# Fitting a minibinder to LipMt

A tryptophan on the first helix of LipMt is the only aromatic side chain in the site considered here. The rest of the site takes in glycines, small hydrophobic patches and a strand carrying both acidic and basic residues.

Target sequence: MEVSLMGLAGMGWIAKSLTAAAELGLADHLDGTPMTAEELAKQTGTHPETLEALLRILSALGVFRRDDAGVYRNSALSDQLRDDHPQSMRHYVMLSGGLYADTFTAVTHTLRTGESAFRHLHGTRIYEYLEQRPAEADLYDKAMADLARPVAAALAGTYDFGAVRSVLDVGGNSGELLKGLLTAHPHLTGTCLDRPDVCARATAELAASDREDLKDRLVYRPGDFLQEVPAGSDLYTVKNVLHNWNHEHSVVILGRIREAMERTDADRSAGRRARLLVIEPLIETDLDWMRVLFQMVVCEDGTRGRTDEVQRAQIAEAGLEVLDTLRLSTGHTAHICAAAH

Starting minibinder, 94 residues: SPIDEAVLIEERMIELAKKDLTEAAKYLFEKIKDYKKKIEEQKRIIKEFDESGDSDDPYIRTILDTKLVLMYLDLVKMERNLRVLEEQIERRKR

The predicted pose of the binder on its target:
């Protein structure tokens, strides 16, 4: 890569400009309605000359398109900043340039101490911080949904769901993984296991939505997966959960899932055994270390990168056996597991 | 732009993969080759900017470098997608 320190130093300005475009909903205003910067500024309550400068910079990068008459429209990339785009990243961009970027202002603390910069700045873990801040919690949930949708699409197209009727997602949050699977595979039903407050919000959101195709097929089950996972599902998934926990708790979580799978297998006269997909972004290349640094800065103290070897060791320690491995286009690895003999 | 083009390549690859994994892989393989050439073109543009004399404007260099970084990230993603397609093709042969 042939970049310069001067160029790299300026990338923060580009990132904040992108975040501003997402916050202002510029892509949504331009949906089907190309505009000059002056016209768009009137609709967004922004300063026209400043908006013009931002739009020219982002267009030079292909985020928006500018024609010779100074009319702006969405590009394929900026369409992904629209709220209703199937691959929207709008809320993740807002989180990334907002709370996450603010947390990185204290990255030197993490470098000197090994302690979370988030906890250093706010005195609490991110989930405790969000409990007191409903608007930020809503943004966080939507950003996590933005990240989950590509994983759901990749899994739906890669794993063979032909023999699966029911899926339980452990720690599924707003249920975006399940929503993607159920949309792609109409025969599936889904259960999202998460904390009571998460399930209450997600249930209300689904009920208020126009997703009639999901309302009879997706349920939110409140619980504590450190204590118990409900039995009775053909397939269990745990995605982006284990990397939030230390080794001991990761093994406990996997063990609770194994117990549910064993109870499921014991209750069935057919020879079909329950499966678990452990879905995580694993360290494979030097580029994966950016996610590790992010986790050290933003997540809890003592988080460490996960390799294929580490994850397989935790799976085995929990009494599970890896039957096969799938790589997803998102960079995730899915270990396909069954209860060990 | 090359950045916007990468999004369109992925969308086309996904549509092809719904019908024929081998055709999707062939399409992506050729697009990766073309995209590597575009990366070399961007490197040449940066070199010409540096050699053109006084490059007092740090903002132009920031735009040029950002394009190059984004193009490399797109290439990494394209190559990962190709490997995933190839693995899926091999699984279906078994």
């Amino acid at each position: 890569m042939e970049v310069s320190l001067m160029g790299l130093a300026g990338m923060g300005w580009i990132a904040k400009s992108l975040t501003a475009a997402a916050e202002l909903g510029l892509a949504d205003h331009l949906d089907g309605t190309p505009m000059t910067a002056e016209e768009l500024a009137k609709q967004t309550g922004t300063h026209p000359e400043t908006l013009e400068a931002l739009l020219r910079i982002l267009s030079a990068l292909g985020v928006f398109r500018r024609d010779d008459a100074g009319v702006y429209r969405n590009s394929a990339l900026s369409d992904q900043l629209r709220d209703d785009h199937p691959q929207s990243m709008r809320h993740y961009v807002m989180l990334s340039g907002g709370l996450y970027a603010d947390t990185f202002t204290a990255v030197t603390h993490t470098l000197r101490t090994g302690e979370s910069a988030f906890r250093h700045l706010h005195g609490t873990r991110i989930y405790e911080y969000l409990e007191q801040r409903p608007a930020e919690a809503d943004l966080y949930d939507k950003a996590m949904a933005d990240l989950a949708r590509p994983v759901a699409a990749a899994l739906a197209g890669t794993y063979d769901f032909g023999a699966v009727r029911s899926v339980l997602d452990v720690g599924g949050n707003s249920g975006e993984l399940l929503k993607g699977l159920l949309t792609a595979h109409p025969h599936l039903t889904g259960t999202c296991l998460d904390r009571p407050d998460v399930c209450a919000r997600a249930t209300a959101e689904l009920a208020a939505s126009d997703r009639e195709d999901l309302k009879d097929r997706l349920v939110y089950r409140p619980g504590d997966f450190l204590q118990e996972v409900p039995a009775g599902s053909d397939l269990y998934t745990v995605k982006n959960v284990l990397h939030n926990w230390n080794h001991e708790h990761s093994v406990v979580i996997l063990g609770r899932i194994r117990e549910a799978m064993e109870r499921t297998d014991a209750d069935r006269s057919a020879g079909r055994r329950a499966r678990l997909l452990v879905i995580e972004p694993l360290i494979e290349t030097d580029l994966d270390w950016m996610r590790v640094l992010f986790q050290m800065v933003v997540c809890e103290d003592g988080t460490r990168g996960r390799t294929d070897e580490v994850q397989r060791a935790q799976i085995a320690e929990a009494g599970l056996e890896v039957l096969d491995t799938l790589r997803l286009s998102t960079g995730h690895t899915a270990h396909i597991c069954a209860a060990a003999h | 732009s090359p950045i916007d083009e990468a999004v369109l390549i992925e969308e086309r690859m996904i549509e092809l993969a719904k019908k024929d994994l081998t055709e999707a892989a062939k399409y992506l393989f050729e697009k990766i080759k073309d995209y590597k050439k575009k990366i070399e073109e961007q490197k040449r543009i940066i070199k010409e900017f540096d050699e053109s004399g006084d490059s007092d404007d740090p903002y132009i260099r920031t735009i040029l470098d950002t394009k190059l970084v984004l193009m490399y990230l797109d290439l990494v993603k394209m190559e990962r997608n190709l490997r995933v397609l190839e693995e899926q093709i091999e699984r279906r042969k078994r």

The binder lays its third helix across the site, while its first helix meets target Leu61, Ala76 and Leu77. Each variant is made from the working design, the best so far, and compared with it; edited residues are always the binder's. All structures and outcomes here are computed, not measured at the bench.

## 1. Positions 63, 68 and 80

We begin on the third helix with isoleucine 63 to tyrosine, leucine 68 to arginine and arginine 80 to glutamine. Ile63 grazes target Ala60 and Leu61, and Leu68 grazes target Glu2 and Val3. Arg80 lies along the target's Ser329 to Gly331, hydrogen-bonding to the Ser329 backbone.

Computed binding goes down sharply, and the edits are dropped. The variant cannot be placed reliably on the target. Losing the arginine's reach is one possible cause, but the edits cannot be separated.

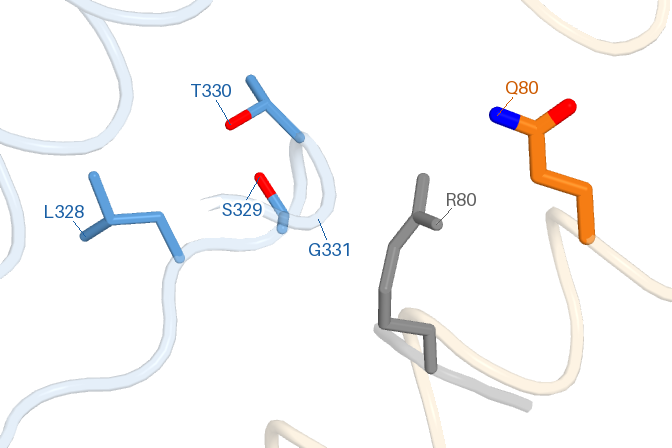
Arginine 80 to glutamine, laid onto the earlier design's pose, with the old side chain gray, the new one orange and target Leu328 to Gly331 blue. Each close-up shows one of several predicted models, with close polar atoms joined by dashes; the description keeps to bonds found in a majority of the models.

## 2. Positions 63 and 69

Isoleucine 63 to leucine reshapes the side chain beside target Ala60 and Leu61, and valine 69 to methionine lengthens one resting on target Met11.

The pair is predicted to be tolerated, without benefit, so the working design stands. Leu63 settles against target Leu61, and Met69 reaches target Val3 as well as Met11. Both positions stay aliphatic, which probably preserves the fit.

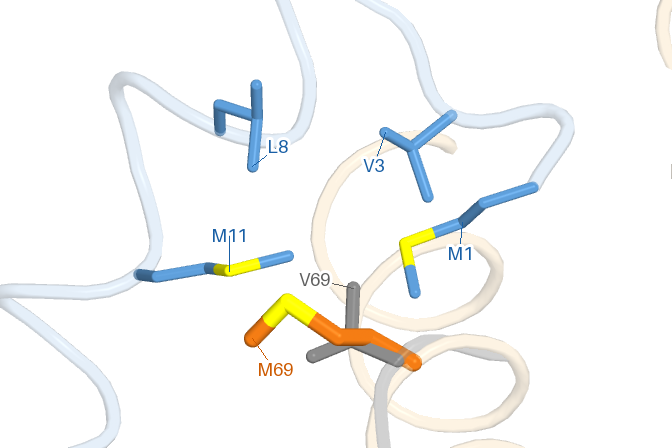
Valine 69 to methionine, with target Met1, Val3, Leu8 and Met11.

## 3. Positions 3, 72 and 74

This variant combines isoleucine 3 to asparagine, tyrosine 72 to leucine and aspartate 74 to asparagine. Ile3 leans on target Leu61 and Tyr72 on target Met1; Asp74 has no lasting partner.

Computed binding is about level, and nothing is kept. Asn3 hydrogen-bonds to the target's Leu61 backbone, perhaps offsetting the lost hydrophobic contact, while Leu72 still meets target Met1.

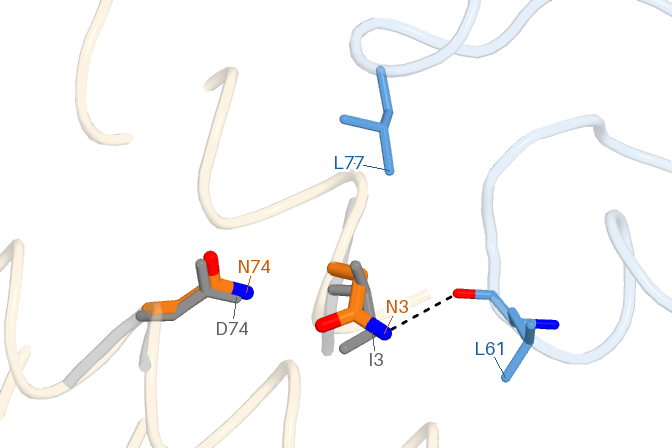
Isoleucine 3 to asparagine and aspartate 74 to asparagine, with target Leu61 and Leu77.

## 4. Positions 3, 7 and 80

Next come isoleucine 3 to tyrosine, valine 7 to glutamine and arginine 80 to leucine. On the target, Ile3 touches Leu61, Val7 covers Ala76 and Leu77, and Arg80 holds the Ser329 backbone.

The predicted loss is large, and the variant is discarded. No dependable bound arrangement emerges. Leucine cannot make the arginine's hydrogen bond, and glutamine may suit a hydrophobic patch poorly, though neither effect is isolated.

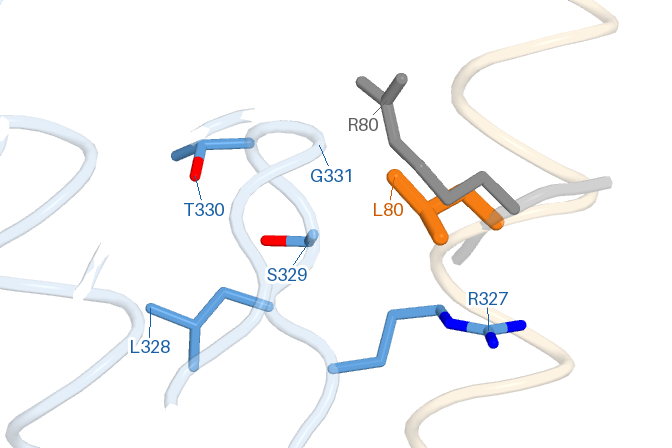
Arginine 80 to leucine beside target Arg327 to Gly331.

## 5. Position 4

Aspartate 4 to lysine reverses the charge of a residue that sits against target Ala76 and hydrogen-bonds to the backbone there and at Leu77.

The variant is expected to be a weaker binder and is set aside. Its placement is uncertain, but lysine cannot accept hydrogen bonds from backbone amides and may be repelled by nearby target Arg65.

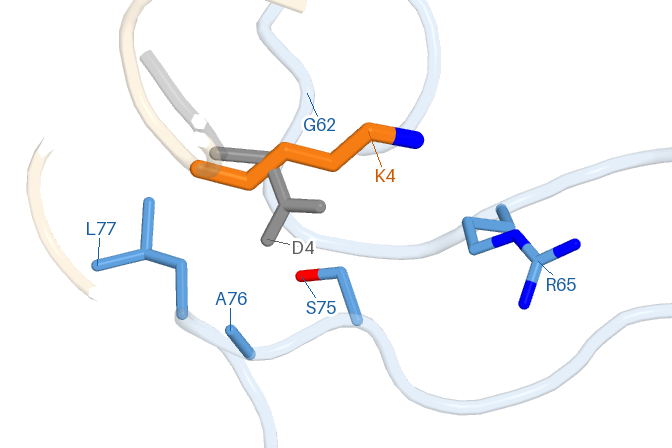
Aspartate 4 to lysine, with target Arg65, Ser75, Ala76 and Leu77.

## 6. Positions 46 and 87

Isoleucine 46 to methionine alters a second-helix residue that brushes target Glu2. Glutamate 87 to aspartate shortens an acid that forms a salt bridge with target Arg327.

The modelled interaction is essentially unchanged, and neither edit is retained. Met46 remains peripheral, while Asp87 loses the bridge and only skims the arginine. That ion pair apparently contributes little.

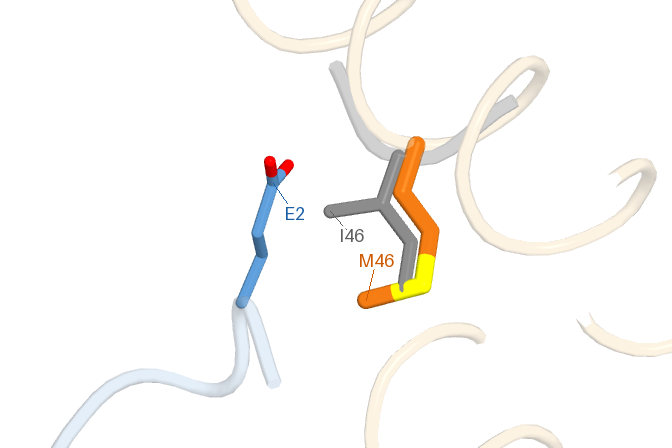
Isoleucine 46 to methionine near target Glu2.

## 7. Positions 63 and 65

Here the edits are isoleucine 63 to asparagine, beside target Ala60 and Leu61, and aspartate 65 to serine. Asp65 nestles against target Val3 and Gly7 and hydrogen-bonds to both the backbone and side chain of target Ser4.

The combination is predicted to be severely damaging and goes no further. There is no trustworthy complex to inspect. Serine may be too short to replace the aspartate's bonds, and asparagine may be too polar for its surroundings.

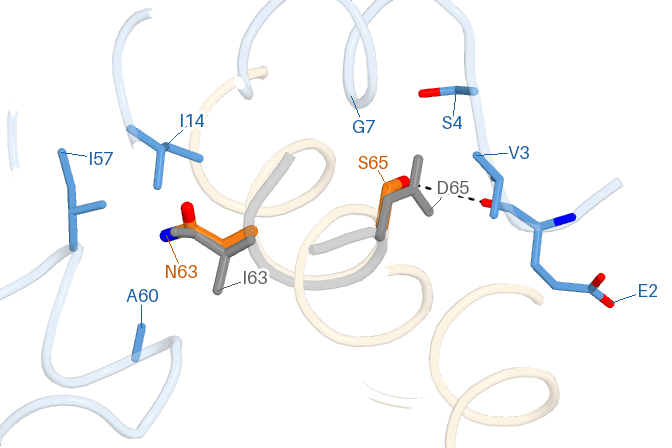
Aspartate 65 to serine and isoleucine 63 to asparagine, with target Val3, Ser4, Gly7, Ile14 and Ala60.

## 8. Position 4

Aspartate 4 to glutamate adds one methylene to the acid that engages the backbone of target Ala76 and Leu77.

Computed binding goes up, and this becomes the working design. Glu4 keeps the bond to the target's Ala76 backbone, lies against Ser75 and Ala76, and forms a salt bridge with target Arg65. The extra reach probably lets one acid serve both backbone and arginine, consistent with lysine's predicted loss. Elsewhere, binder Lys43 pairs with target Glu2.

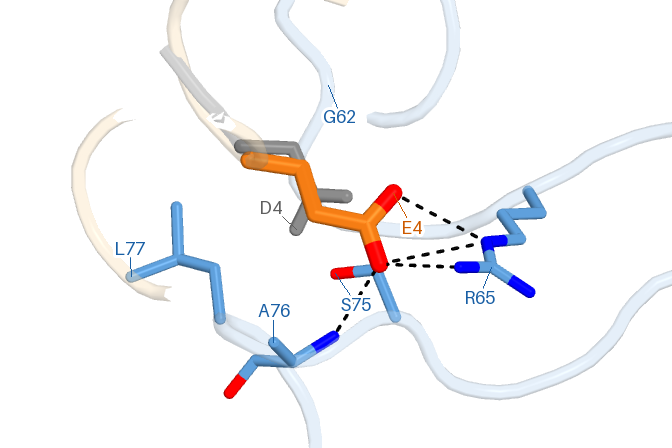
Aspartate 4 to glutamate, with target Arg65, Ser75, Ala76 and Leu77.

## 9. Positions 3, 66 and 72

This variant carries isoleucine 3 to leucine, threonine 66 to tyrosine and tyrosine 72 to phenylalanine. In the working design, Ile3 lightly touches target Leu61 and Leu77, Thr66 rests on target Leu61, and Tyr72 just reaches target Glu2.

There is no clear predicted gain or loss, so the edits are left behind. Leu3 sits closer against both leucines, Tyr66 spreads over target Met11, Ile14 and Leu61, and Phe72 has no regular partner. Binder Lys43 loses its salt bridge, which might cancel any benefit from the added packing.

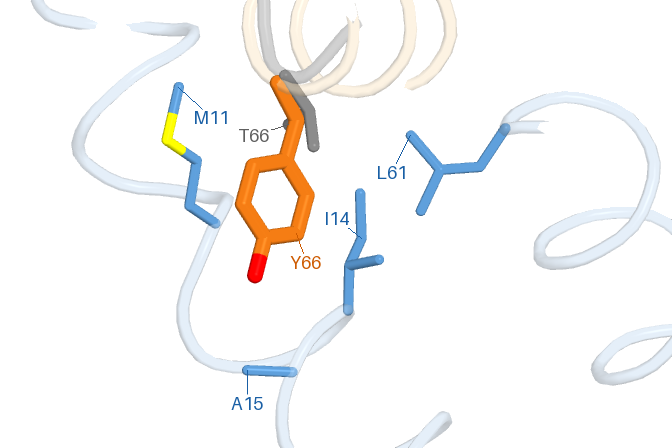
Threonine 66 to tyrosine, with target Met11, Ile14, Ala15 and Leu61.

## 10. Positions 3 and 11

Isoleucine 3 to leucine returns, now with glutamate 11 to glutamine. Ile3 skims target Leu61 and Leu77, and Glu11 makes no persistent contact.

The modelled interaction gets stronger, and both edits are carried forward. Leu3 keeps the same light contacts, Gln11 brushes target His85 and Gln87, and binder Thr62 gains a hydrogen bond to the target's Gly7 backbone. Removing a peripheral charge may help, but these contacts do not show which edit matters.

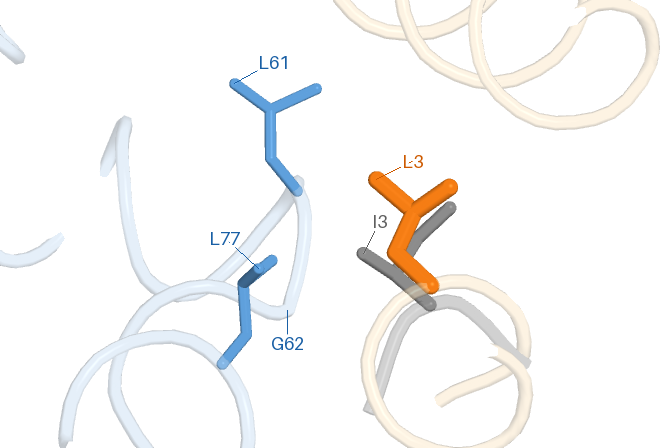
Isoleucine 3 to leucine, with target Leu61, Gly62 and Leu77.

## 11. Positions 14, 73 and 76

The edits are isoleucine 14 to threonine, leucine 73 to asparagine and valine 76 to leucine. Binder Ile14 grazes target Gln87, Leu73 has no consistent target contact, and Val76 sits on target Leu287.

Together they are predicted to be advantageous, and all join the working design. The local contacts do not explain why: Thr14 and Asn73 hold nothing steadily, and Leu76 touches target Leu287 more lightly. Farther away, binder Arg94 gains a salt bridge with target Asp324, possibly through a small shift in seating.

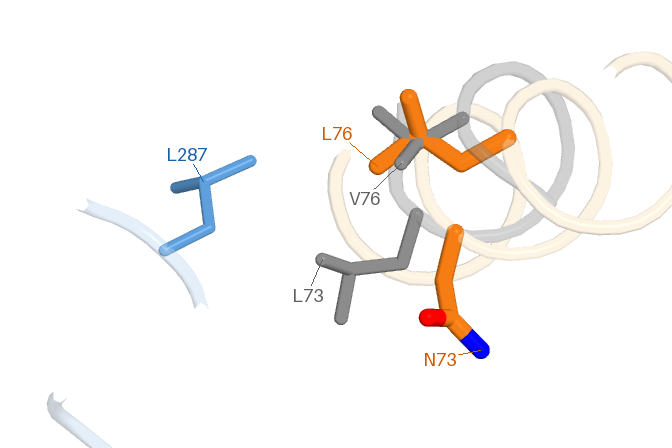
Valine 76 to leucine and leucine 73 to asparagine, with target Leu287.

## 12. Position 63

Isoleucine 63 to glutamate introduces a charge where the binder loosely contacts target Ile14, Ala60 and Leu61.

Computed binding goes down steeply, so isoleucine stays. Glu63 grazes the same residues and target Ile57 without finding a polar partner. The likely cost is stripping water from a carboxylate in hydrophobic surroundings. The distant salt bridge from binder Arg94 also disappears.

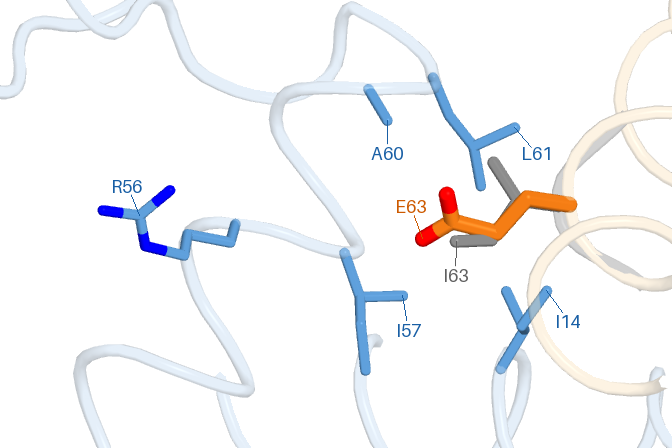
Isoleucine 63 to glutamate, with target Ile14, Arg56, Ile57, Ala60 and Leu61.

## 13. Positions 7, 56 and 91

Valine 7 to isoleucine comes with aspartate 56 to tyrosine and arginine 91 to glutamine. Val7 covers target Ala76 and Leu77, while Asp56 lies in a loop without a stable target contact. Arg91 pairs with target Asp324 and rests on target Leu326.

This is expected to be a much weaker binder and is not kept. Ile7 retains only target Leu77, Tyr56 finds no partner, and Gln91 merely skims the strand. Target Asp324 loses its bridges to both binder arginines, and binder Arg80 loses its backbone bond. Removing the charge at 91 is a plausible cause, though the other edits may contribute.

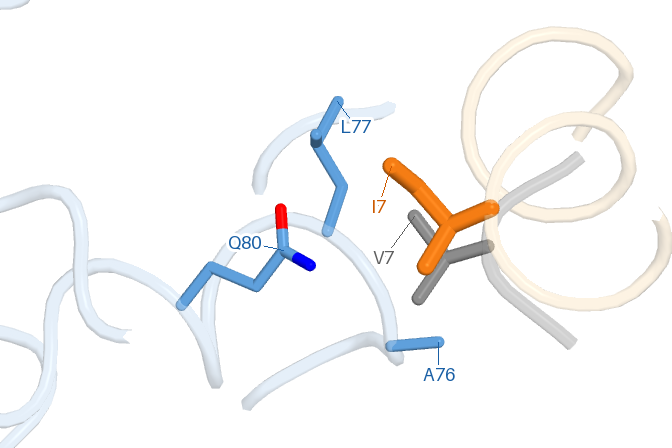
Valine 7 to isoleucine, with target Ala76, Leu77 and Gln80.

## 14. Position 63

Isoleucine 63 to phenylalanine puts an aromatic ring at the light contact with target Ile14, Ala60 and Leu61.

The modelled interaction gets weaker, and the working design is unchanged. Phe63 actually makes closer contact with target Ala60 and Leu61. Since leucine is tolerated in variant 2, the rigid ring's bulk or shape is the likelier problem.

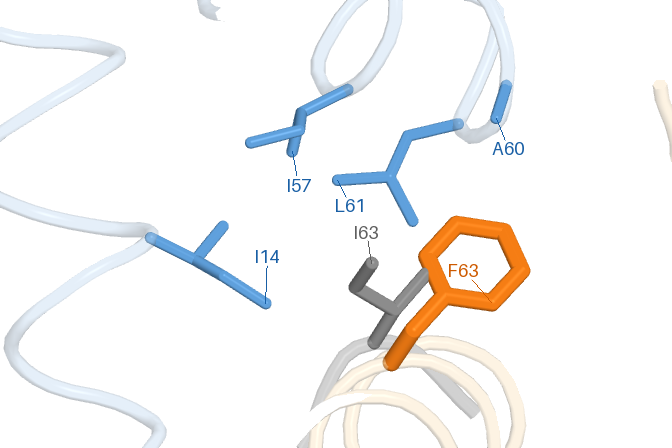
Isoleucine 63 to phenylalanine, with target Ile14, Ile57, Ala60 and Leu61.

## 15. Position 56

Aspartate 56 to proline changes the loop before the third helix, at a residue with no sustained target contact.

Computed binding holds steady, and the edit is not adopted. Pro56 does not engage the target either, suggesting that neither charge nor flexibility matters much here.

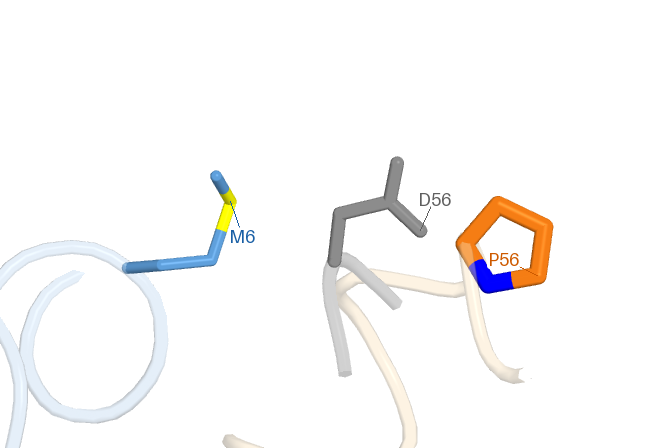
Aspartate 56 to proline, with target Met6.

## 16. Position 65

Aspartate 65 to tyrosine replaces the acid that hydrogen-bonds to target Ser4 and fits against target Val3 and Gly7.

The result is a large predicted loss, and aspartate remains. Tyr65 lies against target Val3 and Ser4 without the hydrogen bonds, and binder Thr62 loses its bond to target Gly7. A compact carboxylate seems to suit the start of this target helix, which also fits the serine-containing variant 7.

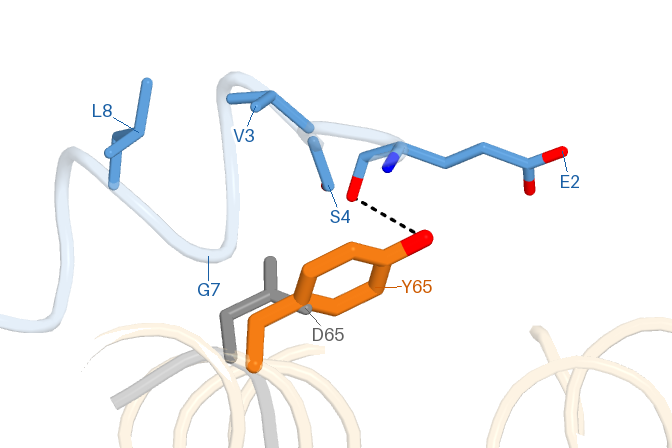
Aspartate 65 to tyrosine, with target Glu2, Val3, Ser4, Gly7 and Leu8.

## What LipMt wants from a binder

The best design is variant 11: SPLEEAVLIEQRMTELAKKDLTEAAKYLFEKIKDYKKKIEEQKRIIKEFDESGDSDDPYIRTILDTKLVLMYNDLLKMERNLRVLEEQIERRKR

It carries isoleucine 3 to leucine, aspartate 4 to glutamate, glutamate 11 to glutamine, isoleucine 14 to threonine, leucine 73 to asparagine and valine 76 to leucine. Its interface is confidently modelled, and it is expected to be a far stronger binder than the start.

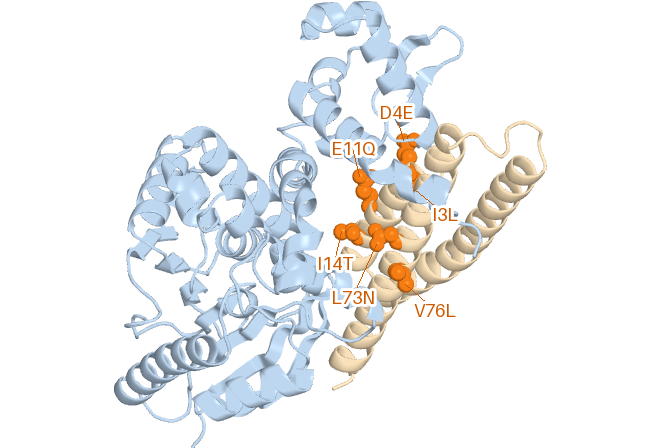
The final complex, with the target pale blue, the binder pale orange and side chains that differ from the start as orange spheres.

On the binder's first helix, the predictions favor glutamate at position 4, long enough to reach target Arg65 while holding the Ala76 backbone, and they disfavor lysine. Beside it, binder Val7 and Leu8 provide hydrophobic cover for target Ala76.

Early in the third helix, they favor aspartate at 65, bonded to target Ser4, and isoleucine or leucine at 63. Tyrosine at 65, and glutamate or phenylalanine at 63, each lower computed binding alone. Binder Pro58, Tyr59, Thr62, Thr66 and Val69 line the target's first helix, with Tyr59 against the site's tryptophan, Trp13. Enlarging 66 or 69 brings no predicted gain in the combinations tried.

Toward the binder's end, the predictions favor keeping Arg80 against the target's Ser329 backbone and Arg91 and Arg94 facing target Asp324, although no variant isolates these arginines. Positions 46, 72 and 87 look more forgiving. Overall, the models favor preserving well-placed polar anchors, keeping charge out of the hydrophobic patch and avoiding bulk added merely to touch more surface.